# Edits to a nanobody designed against a bacterial DNA methyltransferase

The target was a bacterial methylated-DNA--[protein]-cysteine S-methyltransferase, or one domain of it, from a family that repairs alkylated DNA. The site comprised Glu7, Gly25, Ala28, Leu29 and Val30 in helices, and Ile21, Gly31, Pro33 and the tail from Trp100 to Ala105 in loops.

No experiments support the structures or binding outcomes described here; all are computed predictions. Residues are numbered sequentially along each chain, without an antibody numbering scheme.

Target sequence: MTDFSEEVYATVQRIPRGRIINYGGVAALVGNPRAARGVGYALSHLPSGTDVPWWRVVNRRGGISTSRFTGTAQTQRAILESEGVEFDDLGHASFERFGWDPYAA

Starting nanobody: QVQLVESGGGLVQAGGSLRLSCAASGITLIPSVMAWYRQDPGKQRALVARITVLGFTRYDDSVKGRFTISRDNAKNTVHLQMNSLKPEDTAVYYCNAEYARLGEDYWGQGTQVTVSS

Modelled complex:
């Protein structure tokens, strides 16, 4: 149980540049598919300046869950766009085009 | 002791449908991949359909558009919906579960599907 956050961080570290996964997907990869909120909690506790690519984790629709009134949401989108991720008019990125699945091969 | 138990096989006329089910017991960890393989007499098992824990699917070309694999991670089950069945679909079908975190995979005992013309 003390290892859950470390497993989340290790899993998120594996997400390639330009790829995305949702919170539930990270939970599934660490073996606890119902723990999507726990994933969010673990990522929210990352220190400033972390190299864990938290910005590659998005909501179930491919959108950013943080309020549009915070700089965090604008920053996350800008970073993903700099990595080549595209967002539609509703602010959603396509999992078909940009989704990461380490077992899909 | 991990066990995979298949169900849903049987005899069906061409054009008909069957739904295969497989439940994993004896382990709380969710498989990285679940799959259905088929085996014809005297041949090696061949992949029919595969689904990852994230829901990505892959199908043998001969079944695309006719078969649909799905999984329920909460119930630790996988299903194969087999539509528009043909006599060449006749085989023993095996459930397979891969556990990347354990470096192991497990097999069911198989269920017979027989499609008559």
């Amino acid at each position: 149980m003390t290892d859950f956050s470390e497993e989340v961080y290790a899993t998120v570290q594996r997400i390639p540049r330009g790829r995305i996964i949702n919170y539930g997907g990270v939970a599934a990869l660490v073996g606890n598919p119902r723990a999507a909120r726990g994933v969010g909690y673990a990522l929210s506790h990352l220190p400033s300046g972390t190299d864990v690519p938290w910005w590659r984790v998005v909501n179930r629709r491919g959108g950013i869950s943080t309020s549009r009134f915070t700089g965090t949401a604008q920053t996350q989108r800008a970073i993903l766009e700099s990595e080549g991720v595209e967002f539609d008019d509703l602010g959603h990125a396509s999992f078909e085009r940009f989704g990461w699945d380490p077992y899909a091969a | 002791q991990v066990q995979l138990v298949e169900s849903g096989g049987g005899l069906v006329q061409a054009g008909g449908s069957l739904r295969l089910s497989c439940a994993a017991s004896g382990i709380t960890l969710i498989p990285s991949v679940m799959a259905w393989y088929r085996q014809d007499p005297g041949k090696q098992r061949a992949l029919v359909a595969r689904i990852t824990v994230l829901g990505f699917t892959r199908y043998d070309d001969s079944v695309k558009g006719r078969f649909t694999i799905s999984r329920d991670n909460a119930k630790n089950t996988v299903h194969l919906q087999m539509n528009s069945l043909k006599p060449e679909d006749t085989a023993v079908y095996y459930c397979n579960a891969e556990y990347a975190r354990l470096g192991e995979d497990y097999w069911g005992q198989g269920t017979q599907v027989t499609v008559s013309s």

In the starting model, binder Ser32, Val33, Thr52, Val53 and Ala100 surrounded target Tyr103. CDR2 ran along the target's tail, while CDR3 reached target Glu7 and Val30. Each variant was compared with the parent sequence, meaning the best design up to that point. All edits were to the binder.

## L54Y + R101P

With L54Y + R101P in place, predicted binding was much weaker than for the parent sequence. Binder Leu54 (CDR2) had rested against target Gly25, Leu29 and Asp101. Binder Arg101 (CDR3) had formed a salt bridge with target Glu7 and a hydrogen bond to the Val30 backbone. The variant could not be placed reliably. Tyrosine may have crowded the helix, and proline can supply neither polar interaction.

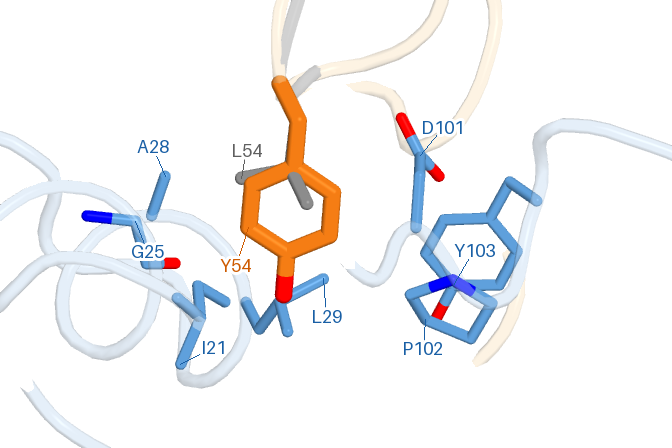
L54Y laid onto the parent pose near target Gly25, Leu29 and Asp101, with the old side chain gray, the new one orange and target residues blue. In every panel, a dashed line is a polar contact in that particular model; the text goes by what most predictions agree on, which may be fewer bonds.

## R58H + R101K

R58H + R101K seemed to diminish predicted affinity sharply. Binder Arg58 (CDR2) had hydrogen-bonded to the backbone of target Ala105, and binder Arg101 had engaged target Glu7 and Val30. No dependable binding mode emerged. Histidine is shorter and mostly neutral, while lysine keeps the charge but offers fewer hydrogen-bond donors; this variant could not separate their effects.

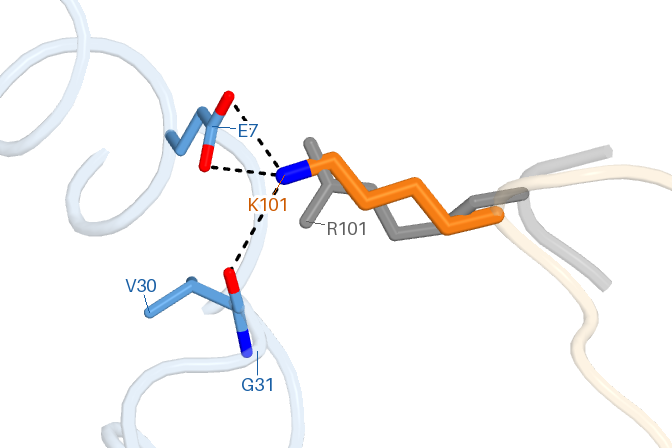
R101K beside target Glu7, Val30 and Gly31.

## T52R + L54I

Had T52R + L54I been adopted, the target would be expected to be held far more weakly. Binder Thr52 (CDR2) had hydrogen-bonded to target Asp101 and lain against both it and Tyr103. The variant's position on the target was uncertain. Arginine could in principle pair with aspartate but may have lacked room, and isoleucine's earlier branching may have fitted the helix less well than binder Leu54.

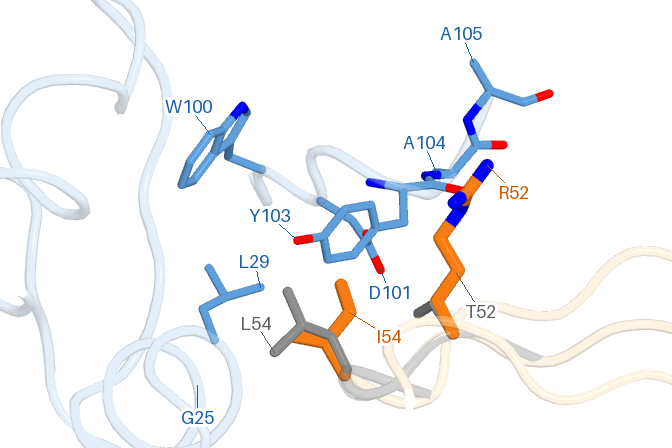
T52R + L54I superimposed on the parent pose, near target Gly25, Leu29, Asp101 and Tyr103.

## I30T + Y99F

With I30T + Y99F, modelled binding fell far below that of the parent sequence. Binder Ile30 (CDR1) had leaned on target Pro33, whereas binder Tyr99 (CDR3) had made no consistent contact. No convincing complex was obtained. Threonine offers the proline ring less nonpolar surface, although losing the tyrosine hydroxyl could also have disturbed the nanobody itself.

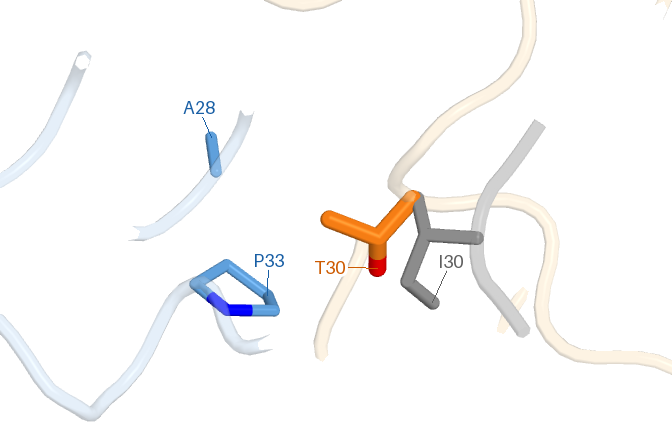
I30T overlaid on the parent pose, near target Ala28 and Pro33.

## I30T + A100P

I30T + A100P appeared to lower predicted affinity greatly. Besides altering the contact with target Pro33, it replaced binder Ala100 (CDR3), which had touched target Tyr103. The binding geometry was again unresolved. Proline may have distorted CDR3, but the recurrence of I30T also cast suspicion on threonine at this position.

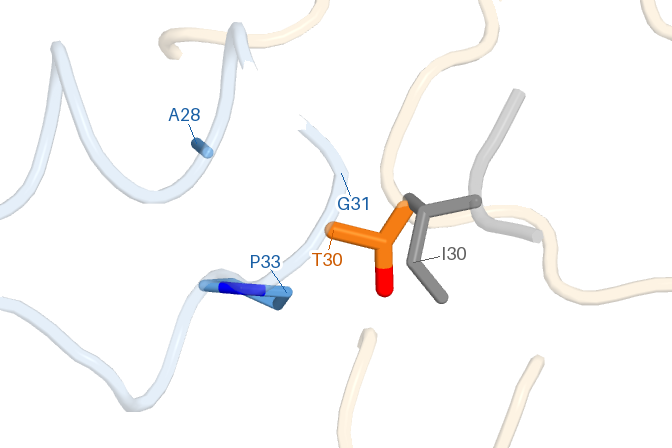
I30T placed on the parent pose, near target Ala28, Gly31 and Pro33.

## R58N + R101K

On adoption of R58N + R101K, the target was predicted to be held more tightly, and this variant became the parent sequence. Binder Asn58 gave up the hydrogen bond to target Ala105 and found no stable replacement. Binder Lys101 kept the bond to the target Val30 backbone but showed no salt bridge with Glu7. These losses did not explain the gain. The contrast with R58H + R101K did suggest that histidine, rather than lysine alone, had caused the earlier decline.

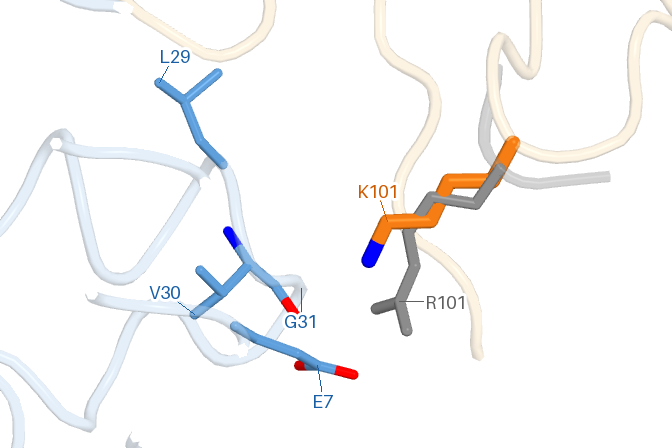
R101K with target Glu7, Leu29, Val30 and Gly31.

## V33Y + V53L

With V33Y + V53L in place, computed binding was far weaker than for the parent sequence, and the pose was unreliable. Binder Val33 (CDR1) and Val53 (CDR2) had both flanked target Tyr103, with Val53 also meeting target Ala28. Enlarging both may have closed the space that the tyrosine ring occupied.

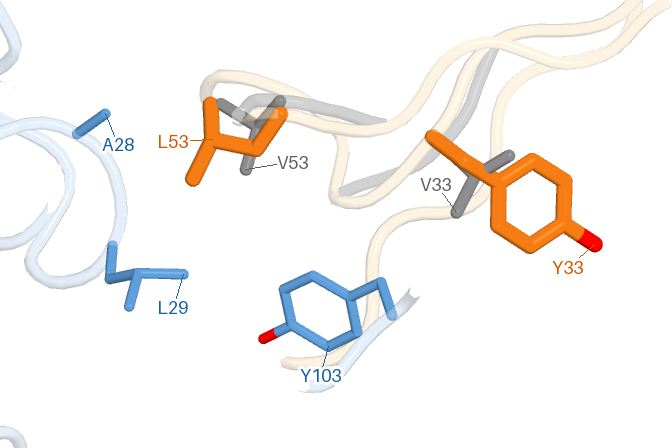
V33Y + V53L laid onto the parent pose, near target Ala28, Leu29 and Tyr103.

## S32L + F56H

S32L + F56H seemed to reduce predicted affinity severely. Binder Ser32 (CDR1) had bordered target Tyr103, and binder Phe56 (CDR2) had lain against target Ala104. The variant had no well-defined placement. Leucine may have crowded Tyr103, or the more polar histidine ring may have suited the tail poorly; neither edit was tested alone.

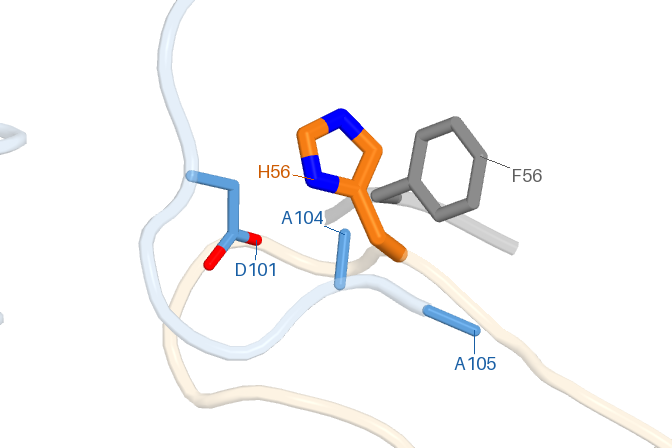
F56H near target Asp101, Ala104 and Ala105.

## T52G + L54R

Were T52G + L54R adopted, the predicted hold on the target would be much weaker. No trustworthy pose was found. Glycine removed the hydroxyl with which binder Thr52 could bond to target Asp101. Binder Leu54, which in this parent also reached target Ile21, gave way to a long, charged side chain that probably suited the largely nonpolar patch poorly.

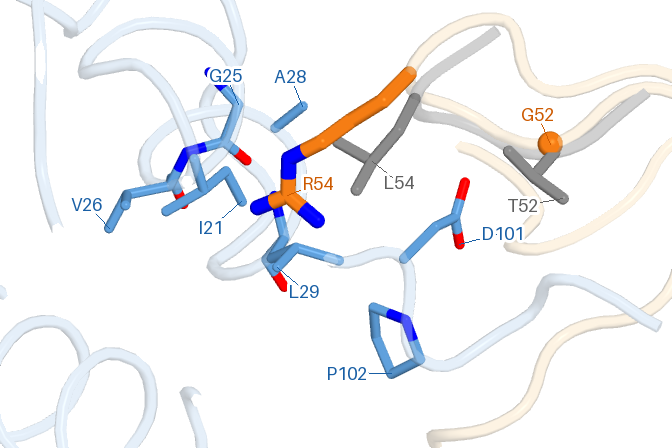
T52G + L54R superimposed on the parent pose, near target Ile21, Gly25, Leu29 and Asp101.

## N58R + L102I

With N58R + L102I, predicted binding was about the same as for the parent sequence, which was retained. The restored binder Arg58 only grazed target Ala105, and binder position 102 (CDR3) made no lasting contact as either leucine or isoleucine. An arginine reaching toward the end of the tail thus appeared to add little.

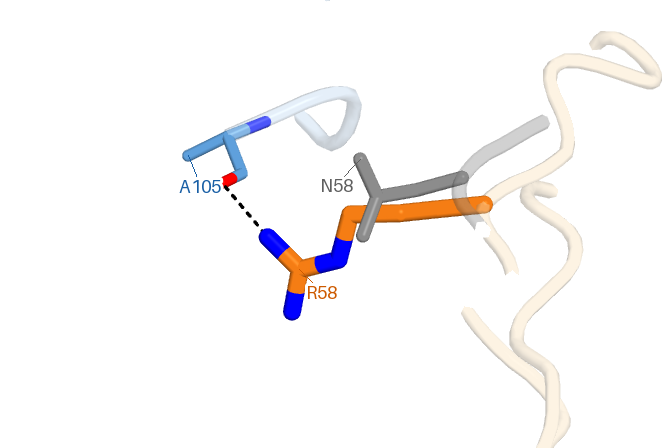
N58R near target Ala105.

## I30E

I30E seemed to diminish predicted affinity drastically. Binder Ile30 had covered target Pro33, and with glutamate there the nanobody could not be positioned with any certainty. A carboxylate is costly to bury against a proline ring. Together with both I30T variants, this single edit suggested a need for a hydrophobic side chain here.

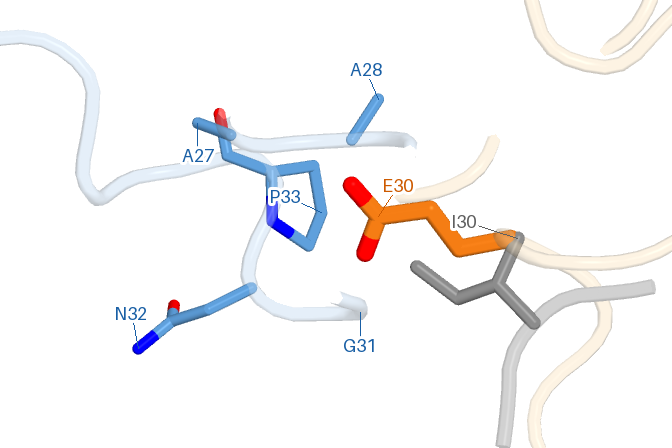
I30E overlaid on the parent pose, near target Ala28, Gly31, Asn32 and Pro33.

## T52Y

Had T52Y been adopted, the target would be expected to be bound far more loosely. The modelled complex was unreliable. Tyrosine keeps a hydroxyl but carries it much farther out than binder Thr52, which had fitted against target Asp101 and Tyr103. Since the arginine and glycine variants also fared badly, the position probably needed a compact side chain able to hydrogen-bond.

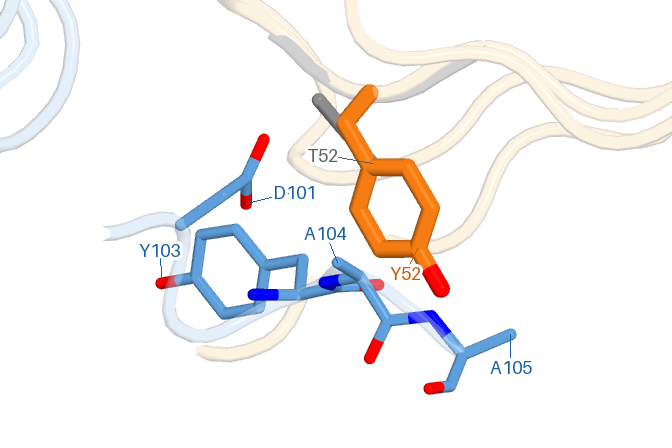
T52Y placed on the parent pose, near target Asp101, Tyr103, Ala104 and Ala105.

## R50S + L54I

With R50S + L54I in place, predicted binding was much poorer than for the parent sequence, and no clear pose remained. Binder Arg50 (CDR2) had hydrogen-bonded to the backbone of target Tyr103, which serine was probably too short to reach. Isoleucine again altered the shape presented to target Ile21, Gly25, Leu29 and Asp101. Either change could have been responsible.

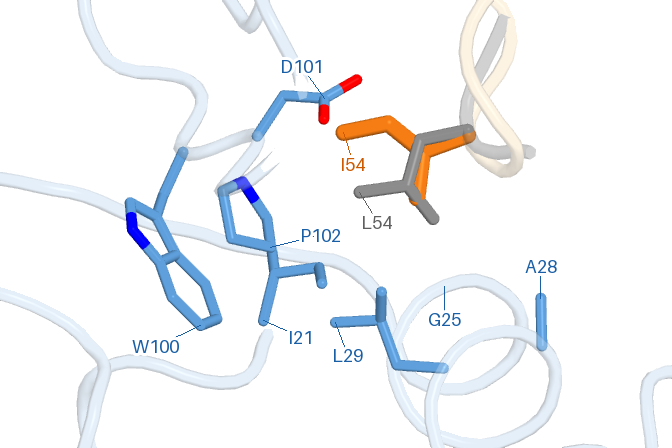
L54I laid onto the parent pose, near target Ile21, Gly25, Leu29 and Asp101.

## L29A + L102I

L29A + L102I seemed to enhance predicted affinity, and this variant became the parent sequence. Neither binder position 29 (CDR1) nor 102 contacted the target consistently, before or after. However, the neighboring binder Ile30 gained a contact with target Gly31, so the smaller Ala29 may have let CDR1 settle differently. L102I had already appeared in a neutral variant, which hinted at a role for L29A without isolating it.

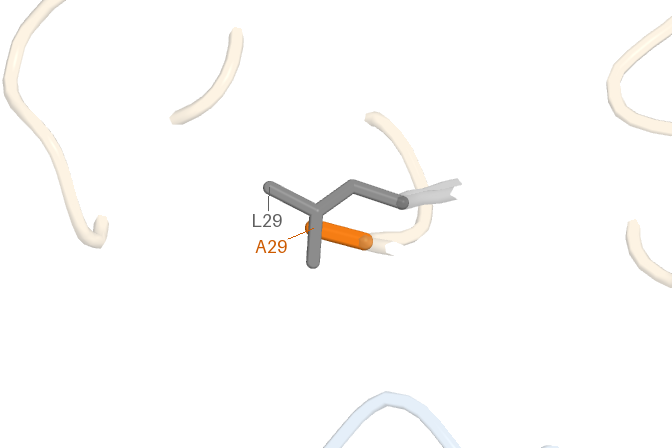
L29A, with no target residue close enough to be drawn.

## F56Y

With F56Y adopted, the target would be expected to be held about equally tightly, so the parent sequence was kept. Binder Tyr56 lay against target Asp101 instead of Ala104, without forming a hydrogen bond. Binder Ile30 lost its contact with target Gly31, and a salt bridge between binder Lys101 and target Glu7, present in this parent's model, also disappeared. The rearrangement brought no evident net benefit.

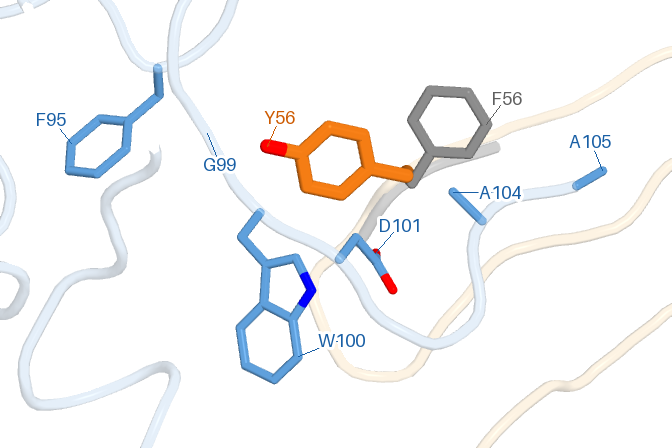
F56Y near target Trp100, Asp101, Ala104 and Ala105.

## F56S

With F56S in place, predicted binding was far stronger than for the parent sequence, and the edit was carried forward. Binder Ser56 exchanged the phenyl ring's contact with target Ala104 for a hydrogen bond to target Asp101, joining binder Thr52 at that residue. Its hydroxyl lies close to the backbone and probably met the aspartate in a way that the longer tyrosine could not.

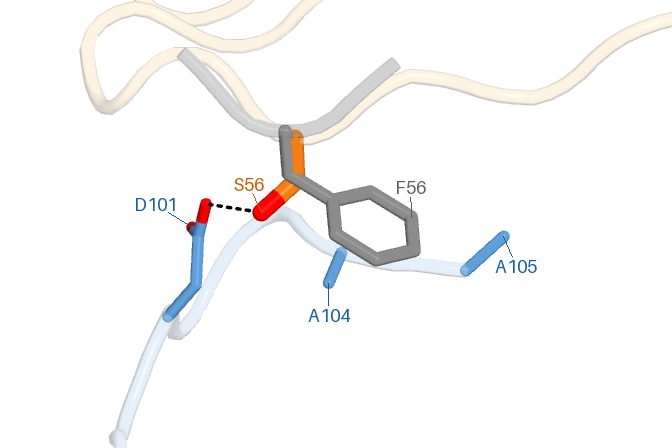
F56S near target Asp101, Ala104 and Ala105.

## The final design

The best design carried L29A + F56S + R58N + R101K + L102I. It was predicted to bind far better than the starting nanobody, and its interface was modelled with confidence.

Final nanobody: QVQLVESGGGLVQAGGSLRLSCAASGITAIPSVMAWYRQDPGKQRALVARITVLGSTNYDDSVKGRFTISRDNAKNTVHLQMNSLKPEDTAVYYCNAEYAKIGEDYWGQGTQVTVSS

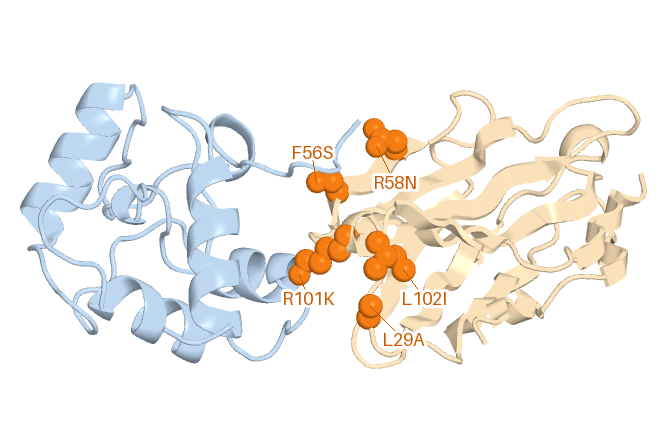
The final complex, with the target pale blue, the binder pale orange and side chains differing from the start shown as orange spheres.

## What the target wants from a binder

The predictions favored a close fit around target Asp101 and Tyr103. Asp101 was best served by short hydroxyl side chains at binder positions 52 and 56, with serine at 56 the clearest single gain. Tyr103 sat among compact residues, binder Ser32, Val33, Thr52, Val53 and Ala100, while the long binder Arg50 reached its backbone.

Nonpolar side chains were favored on either side: binder Ile30 against target Pro33, and binder Leu54 against target Gly25 and Leu29. Every replacement of Leu54 fared badly, although each came with a second edit. At binder position 101, lysine sufficed to hydrogen-bond to the backbone of target Leu29 and Val30. The final design needed neither the Glu7 salt bridge nor the bond to Ala105, and its Ala29 and Ile102 probably mattered only indirectly, if at all.

The predictions argued against charge or polarity at binder position 30, added bulk at 52, and histidine at 58. With less certainty, because the edits were paired, they also disfavored larger residues around target Tyr103, shortening binder Arg50, and proline at binder positions 100 or 101.